Edits to a minibinder for an REase AHJR-like domain

The target is an REase AHJR-like domain-containing protein from Cyanobacteriota.

Target sequence: MSYHKHQSLLEHRRVLTLAREYRSEGYDVTVYPDAKELPEPLSKCPVDLVARGEDSVIAVEVRTRESLTLKGLEDLRRIAETVKHIPGWVFELVVTNPRKPRNVGSTDV

Starting binder: DERRERAFEAAEEFINLLFEAPEELSSDEFADYIDELAELFSGDSEWVPVRASSGSYYLIRLTEDDDDVYHLTIESVSEEEYRRALRAQ

Predicted starting complex, target first:
């Protein structure tokens, strides 16, 4: 059973979209990996997907702005530090935010 | 140049708060940084290399999908990858 900290429809949909994008780039993607599918240092840090490429493995965590808390930020730091010490692995945080600034590029007056 | 300098400064400040002083970063402040980054990166998919005060290295990118939803991507990288991204700036 995978735990999704503050899983929302937005987070889940973004995970599936990322999985499709990584697969189209040639990665072997595991969505919501179990602890057994992760290196031991990450076995207690459930990430949302793992993309295995020829040169590297990308551990991906997806959050929304609403699912981020001070406690959640501490967890992200620990995950990033853990991945830093696993050869060939990189950590990628994706924050999907449903709100877009309305004045994108419109302040040229 | 000015936008680029602002993007680097905002990204460095954000990364330092996120990883060095997470207790000082409220979720409202986080949202404000995301909104500011979106404004600074509008239409730009370039990776921004950032070195945290701790010496860790990151690449940051802000993208927008077809549903007008933007995504902040932070990737921890090696010093070699960081320096390569710096040269591409």
């Amino acid at each position: 059973m995978s735990y999704h900290k503050h899983q929302s429809l937005l987070e889940h949909r973004r995970v599936l979209t990322l999985a499709r994008e990584y697969r189209s780039e040639g990665y072997d993607v595991t969505v919501y990996p179990d602890a057994k599918e992760l290196p031991e240092p990450l076995s207690k840090c459930p990430v949302d997907l793992v993309a295995r490429g020829e040169d590297s493995v990308i551990a991906v965590e997806v959050r929304t702005r609403e699912s981020l808390t001070l406690k959640g930020l501490e967890d992200l730091r620990r995950i990033a530090e853990t991945v830093k010490h696993i050869p060939g692995w990189v950590f990628e945080l994706v924050v999907t935010n449903p709100r877009k600034p309305r004045n994108v590029g419109s302040t040229d007056v | 140049d000015e936008r680029r300098e602002r993007a680097f400064e905002a990204a460095e400040e954000f990364i330092n708060l996120l990883f060095e002083a997470p207790e000082e970063l409220s979720s409202d402040e986080f949202a404000d940084y995301i909104d500011e980054l979106a404004e600074l990166f509008s239409g730009d998919s370039e990776w921004v290399p950032v070195r945290a005060s701790s010496g860790s290295y990151y690449l940051i990118r802000l993208t927008e999908d077809d549903d007008d939803v933007y995504h902040l991507t932070i990737e921890s990288v090696s010093e070699e990858e960081y320096r390569r991204a710096l040269r591409a700036q």

All structures and outcomes here are computed predictions, with no laboratory measurement behind them.

The effect of Phe19Gln on binding is predicted to be negative. Phe19, in the binder's first helix, rests against Ala80 on a target helix. Glutamine gives up that contact and shows a backbone hydrogen bond to the target's Arg77, probably a poor return for a broad aromatic ring. The starting design remains the baseline.

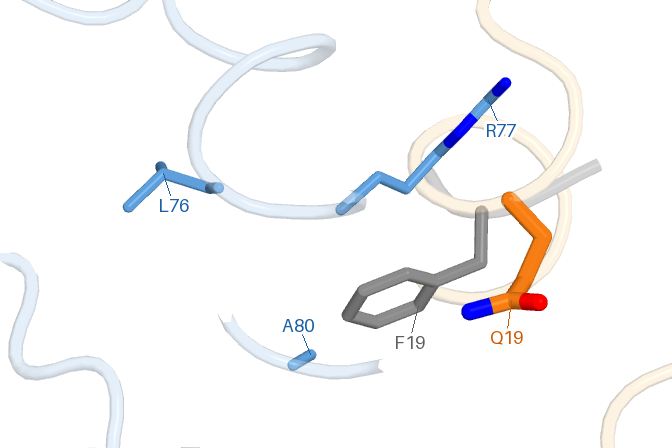
Phe19Gln beside target Leu76, Arg77 and Ala80, with the old side chain gray, the new one orange and target residues blue. Throughout, dashed lines are the polar contacts of just the one model drawn; some don't hold up in repeat predictions, and the text doesn't count them.

Incorporating Ala31Asp is predicted to boost affinity greatly. Ala31, in the binder's second helix, lies against the target's Arg65 but offers nothing to its positive charge. Aspartate keeps the contact and adds a salt bridge, the likely source of the gain. The binder's neighboring Phe30 also meets Arg65 now, while leaving the target's Leu73. This mutant becomes the baseline.

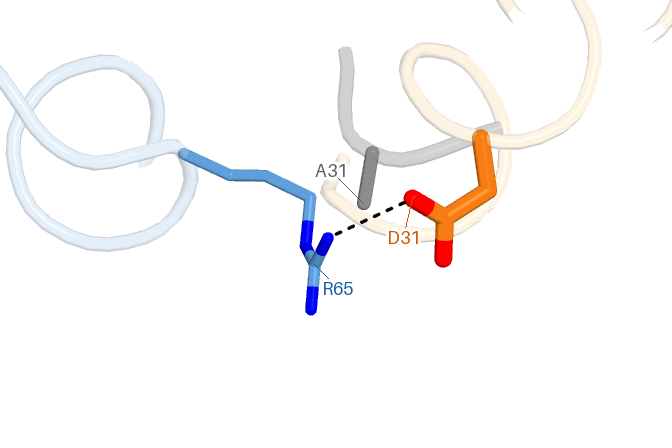
Ala31Asp with target Arg65.

Leu72Ala is a heavy loser for predicted binding. Position 72 lies in the binder's third strand, which pairs with a target strand, and both leucine and alanine make a backbone hydrogen bond to the target's Val95. That unchanged contact cannot explain the loss. Leucine may fill space that supports the binder's strand, which a methyl group would leave empty.

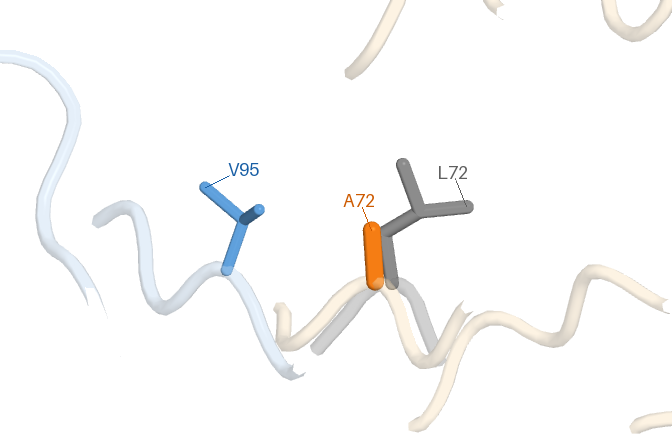
Leu72Ala with target Val95.

The computed effect of Leu72Gln on binding is strongly negative. Glutamine retains the backbone bond to the target's Val95, leans against that residue and adds a hydrogen bond to the target's Asn97. Extra contacts need not make a better interface: an amide may be costly in a space suited to a hydrocarbon.

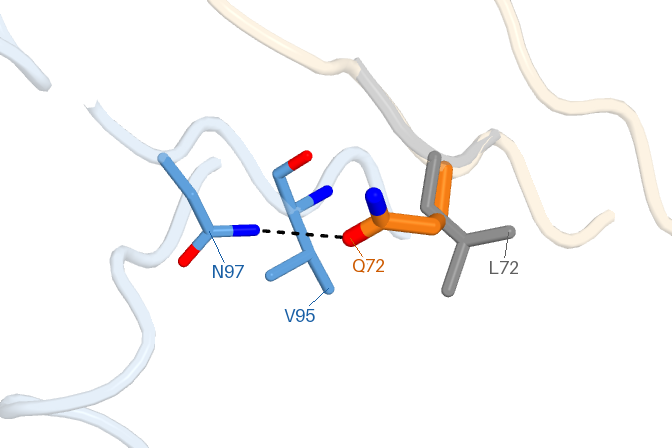
Leu72Gln with target Val95 and Asn97.

Incorporating Leu17Glu is expected to reduce affinity. Either residue at this first-helix position makes a backbone hydrogen bond to the target's Arg77, and glutamate gains no salt bridge. The damage seems indirect, since the binder's Phe19 loses the target's Ala80 and Phe91, and its Tyr70 no longer rests against the target's Asn97. Leucine may help keep the helix seated.

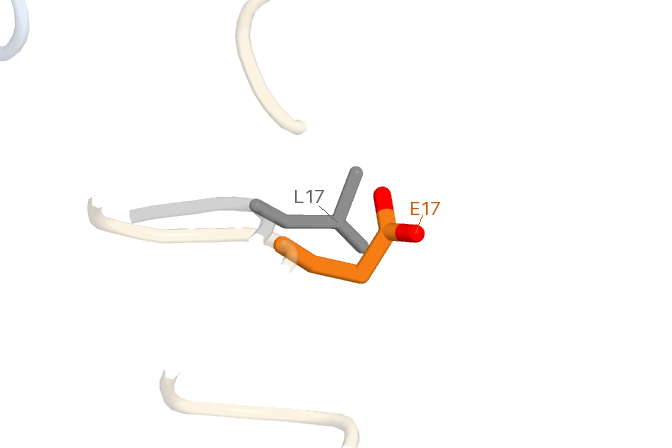
Leu17Glu, with no target residue near enough to be drawn.

Ile74Thr rates as neutral for predicted binding. Ile74, in the binder's third strand, meets the target's Leu93 through both a backbone hydrogen bond and its side chain. Threonine, also branched at the beta carbon and comfortable in strands, keeps only the bond. The side-chain contact appears dispensable, although a new salt bridge from the binder's Asp28 to the target's Lys100 may offset some loss. The baseline keeps isoleucine.

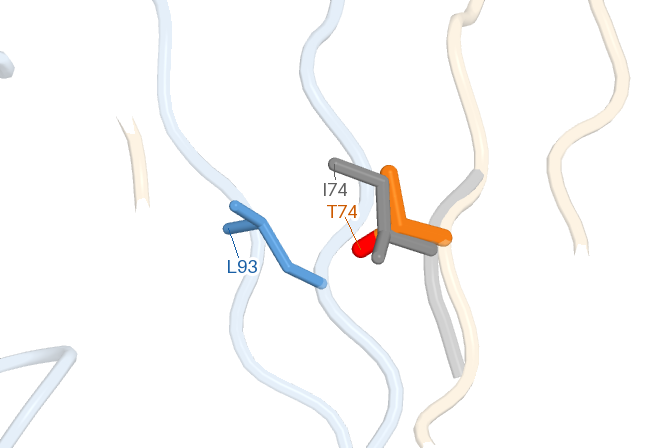
Ile74Thr with target Leu93.

The effect of Phe19Tyr on binding is modelled as neutral. In the current baseline, Phe19 nestles among the target's Leu76, Ala80 and Phe91. Tyrosine instead lies against the target's Arg77, with a backbone hydrogen bond to it, while the binder's Asp32 and Glu64 gain salt bridges to the target's Arg102 and Arg99. Set beside glutamine, this suggests that an aromatic ring is useful even when its partners change. Phenylalanine stays.

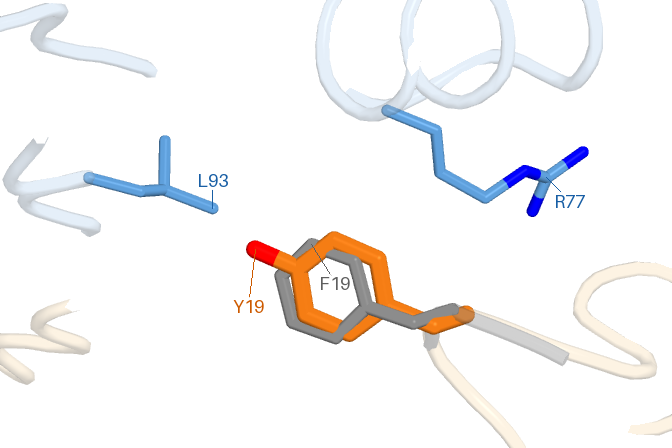
Phe19Tyr with target Arg77 and Leu93, the old binder overlaid on the new pose.

Incorporating Phe30Lys is predicted to reduce affinity sharply. From the binder's second helix, Phe30 fits against the target's Arg65, Leu68 and Val95. The mutant cannot be placed reliably on the target, so its contacts are unknown. Plausibly, lysine both strips the cover from a hydrophobic patch and brings positive charge close to the arginine.

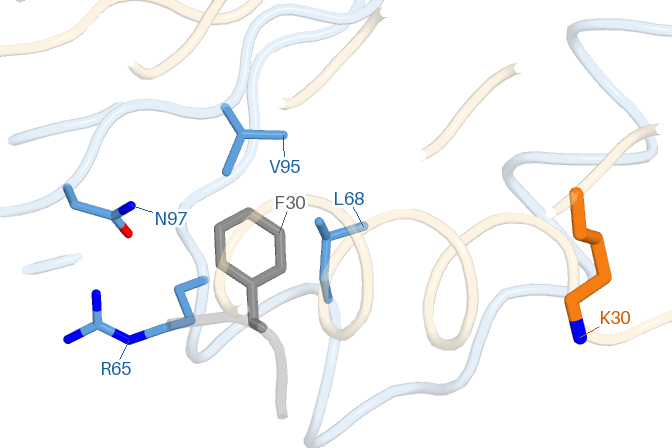
Phe30Lys with target Arg65, Leu68, Val95 and Asn97, the mutant overlaid on the earlier design's pose.

Tyr70Ile comes out a loser for predicted binding. Tyr70, in the binder's third strand, holds the target's Asn97 through backbone pairing, further hydrogen bonding and close packing. Isoleucine only grazes the target's Val95, Thr96 and Asn97. A shorter, branched side chain with no polar group apparently cannot stand in for the phenolic ring, and even the backbone pairing lapses here.

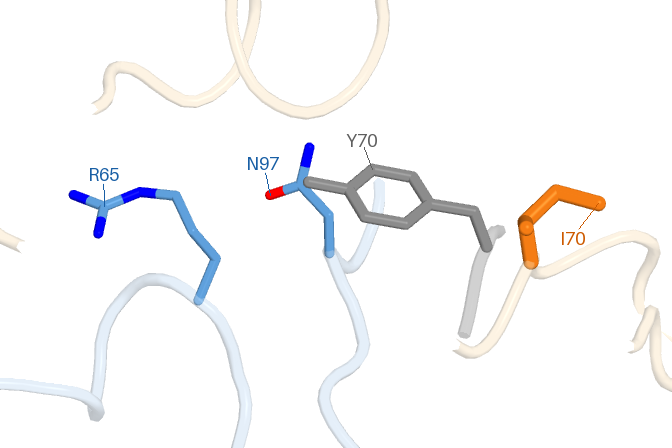
Tyr70Ile with target Arg65 and Asn97.

The expected effect of Ser26Thr on binding is neutral. Serine and threonine alike only brush the target's Thr69 from a binder loop, so the added methyl group has little to engage. A hydrogen bond from the binder's His71 to the target's Arg14 disappears without evident cost. The edit is not kept.

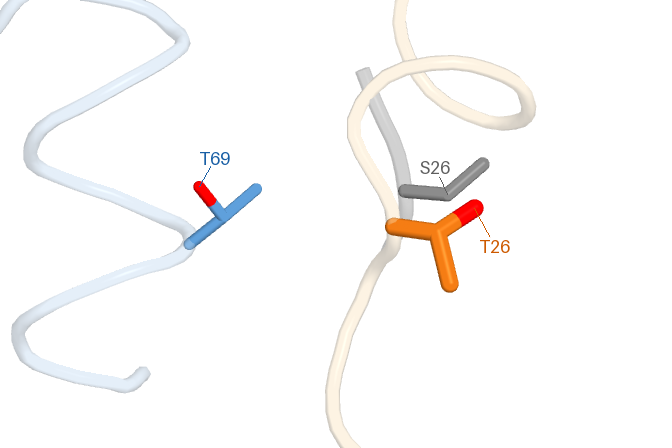
Ser26Thr with target Thr69.

Incorporating Leu72Tyr lowers the computed affinity by a wide margin. Tyrosine presses against the target's Val95, but the backbone hydrogen bond that leucine's position made to that residue is gone. The ring is probably too bulky to let the strands close, so the site seems to tolerate extra volume no better than missing volume.

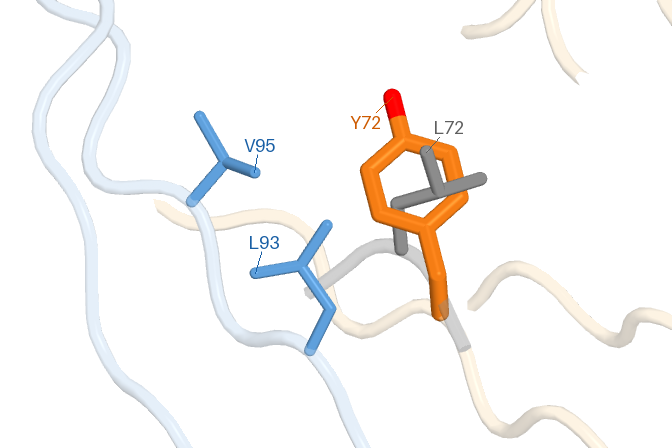
Leu72Tyr with target Leu93 and Val95, the old binder overlaid on the new pose.

Glu75Gln is neither winner nor loser for predicted binding. Glu75, in the binder's third strand, lies against the target's Val90 and Glu92, placing like charges close together. Glutamine preserves both contacts and replaces that pairing with a hydrogen bond to Glu92. The repulsion may be mild, or its relief may be offset as the binder's Tyr70 loosens against the target's Asn97. Glutamate is retained.

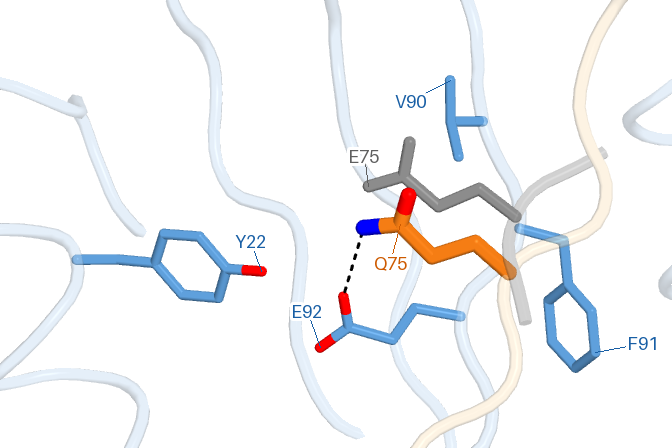
Glu75Gln with target Tyr22, Val90, Phe91 and Glu92.

The effect of Ile74Leu on binding is predicted to be neutral. Leucine reproduces both the backbone bond and the side-chain contact with the target's Leu93, as suits an isomer of similar bulk. A salt bridge appears between the binder's Glu64 and the target's Arg99 without a net benefit, and the baseline is unchanged.

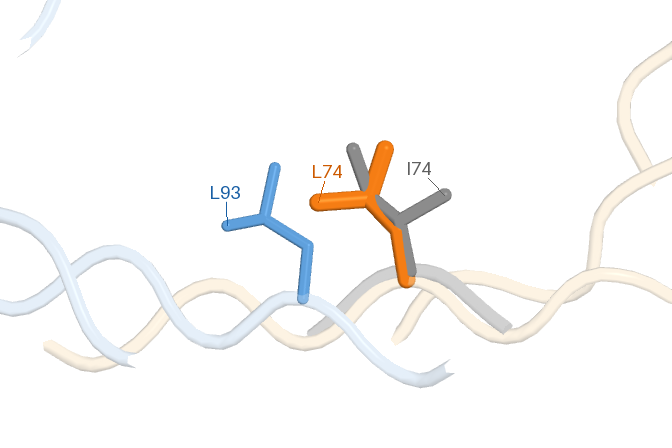
Ile74Leu with target Leu93.

Incorporating Leu72Glu is expected to reduce affinity severely. Like glutamine, glutamate keeps the backbone bond to the target's Val95, touches that residue and hydrogen bonds to the target's Asn97. One likely cost is drawing a carboxylate away from water with no salt bridge in return. Since the uncharged amide also fares badly, charge cannot be the whole reason.

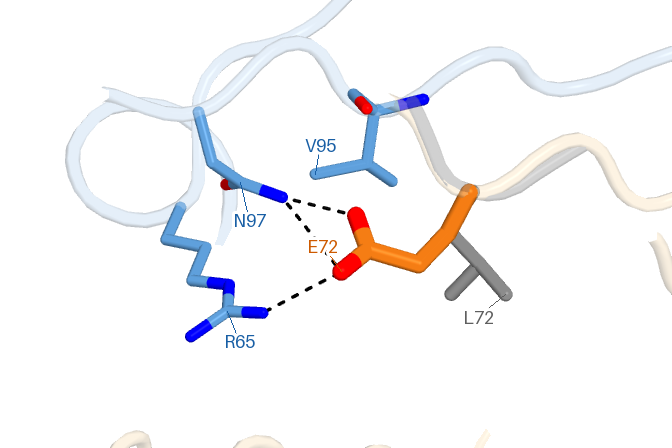
Leu72Glu with target Arg65, Val95 and Asn97.

Leu72Asp is a major loser for modelled binding. The backbone bond to the target's Val95 survives, aspartate hydrogen bonds to the target's Asn97, and the binder's Asp67 even gains a salt bridge to the target's Arg13. Aspartate branches much as leucine does, but is shorter and charged. Taken together, the substitutions suggest that this position needs both leucine's size and its nonpolar character.

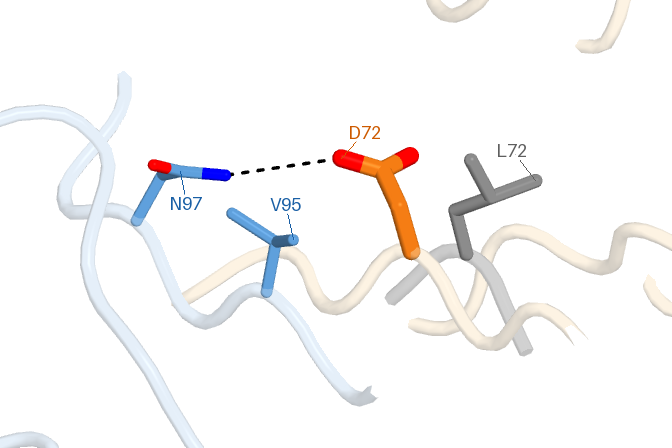
Leu72Asp with target Val95 and Asn97.

The computed effect of Tyr70Arg on binding is negative. Arginine maintains backbone pairing with the target's Asn97 but loses tyrosine's other contacts there, and it brings positive charge near the target's Arg99. The binder's Phe19 also leaves the target's Ala80 and Phe91. Repulsion may contribute, but the feature shared with the isoleucine mutant is the loss of tyrosine's fit against Asn97.

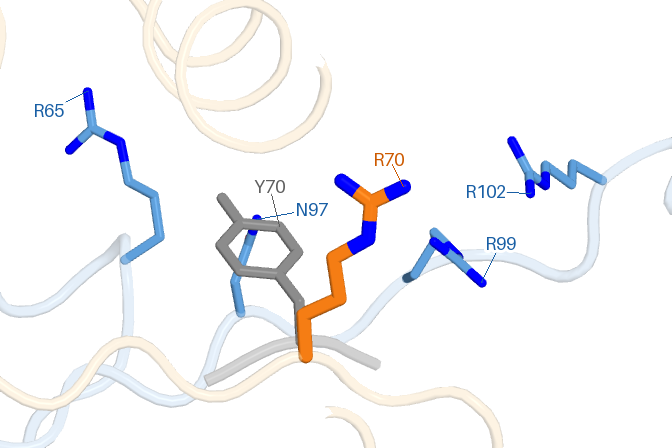
Tyr70Arg with target Arg65, Asn97, Arg99 and Arg102.

Incorporating Glu24Gly is predicted to reduce affinity. Glu24, in the loop after the binder's first helix, skims the target's Thr69, Gly72 and Leu73, and glycine comes just as lightly against the target's Leu73 and Arg77. Such faint contacts explain little. Glycine may loosen the loop, which would fit the binder's Phe19 slipping away from the target's Ala80 and Phe91.

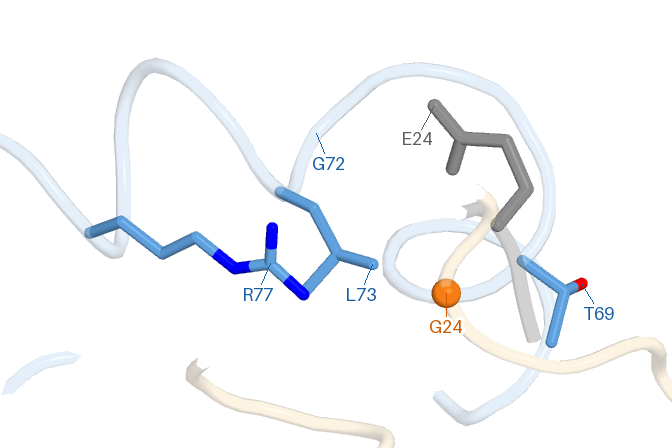
Glu24Gly with target Thr69, Gly72, Leu73 and Arg77.

Ile74Val is a winner for predicted binding. Valine keeps the backbone bond to the target's Leu93 and gives up the side-chain contact, while the binder's Glu24 settles against the target's Leu70. These contacts do not clearly account for the gain. A smaller side chain may let the binder seat better, provided it stays nonpolar, since the similarly sized threonine brings no benefit. This mutant becomes the baseline.

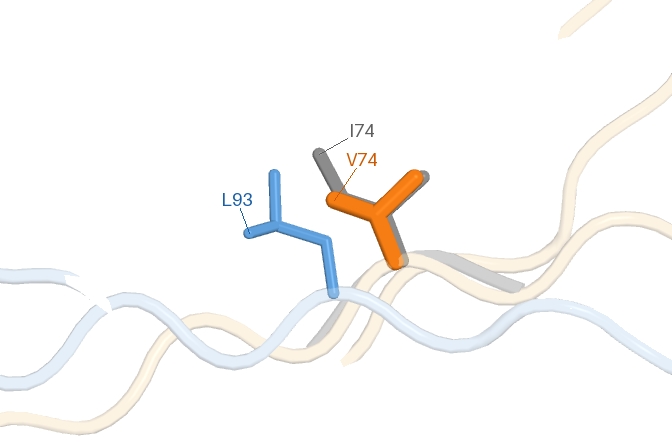
Ile74Val with target Leu93.

The best design overall is Ala31Asp/Ile74Val, with a confidently modelled interface and far better predicted binding than the starting design.

Final binder: DERRERAFEAAEEFINLLFEAPEELSSDEFDDYIDELAELFSGDSEWVPVRASSGSYYLIRLTEDDDDVYHLTVESVSEEEYRRALRAQ

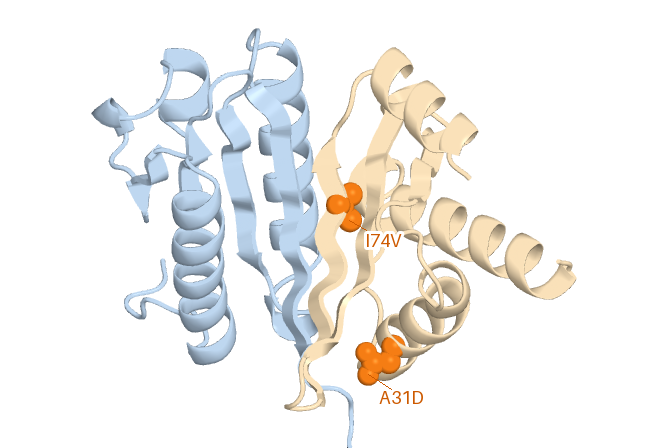
The final complex, with the target pale blue, the binder pale orange and the side chains that differ from the start shown as orange spheres.

The predictions favor a binder that pairs a strand with this target, with binder positions 68, 70, 72, 74 and 76 making backbone hydrogen bonds to the target's Arg99, Asn97, Val95, Leu93 and Phe91. Along that strand they favor tyrosine at 70, leucine at 72 and valine at 74. Position 72 is especially strict, whereas 74 also tolerates isoleucine, leucine and threonine. From the binder's helices they favor an aromatic ring at 19, phenylalanine at 30 over the target's Leu68 and Val95, and aspartate at 31 opposite the target's Arg65. The binder's Asp28, Asp35 and Glu64 also meet the target's Lys100 and Arg99 in the final model, though no edit tests them directly.

The predictions argue against lysine at binder position 30, isoleucine or arginine at 70, and small, polar, acidic or bulky replacements at 72. They also disfavor glutamine at 19, glutamate at 17 and glycine at 24, while conservative changes at 26 and 75 make little difference. A new hydrogen bond is not by itself a sign of progress on this surface, where the largest predicted gain comes from adding a complementary charge and leaving the hydrophobic side chains in place.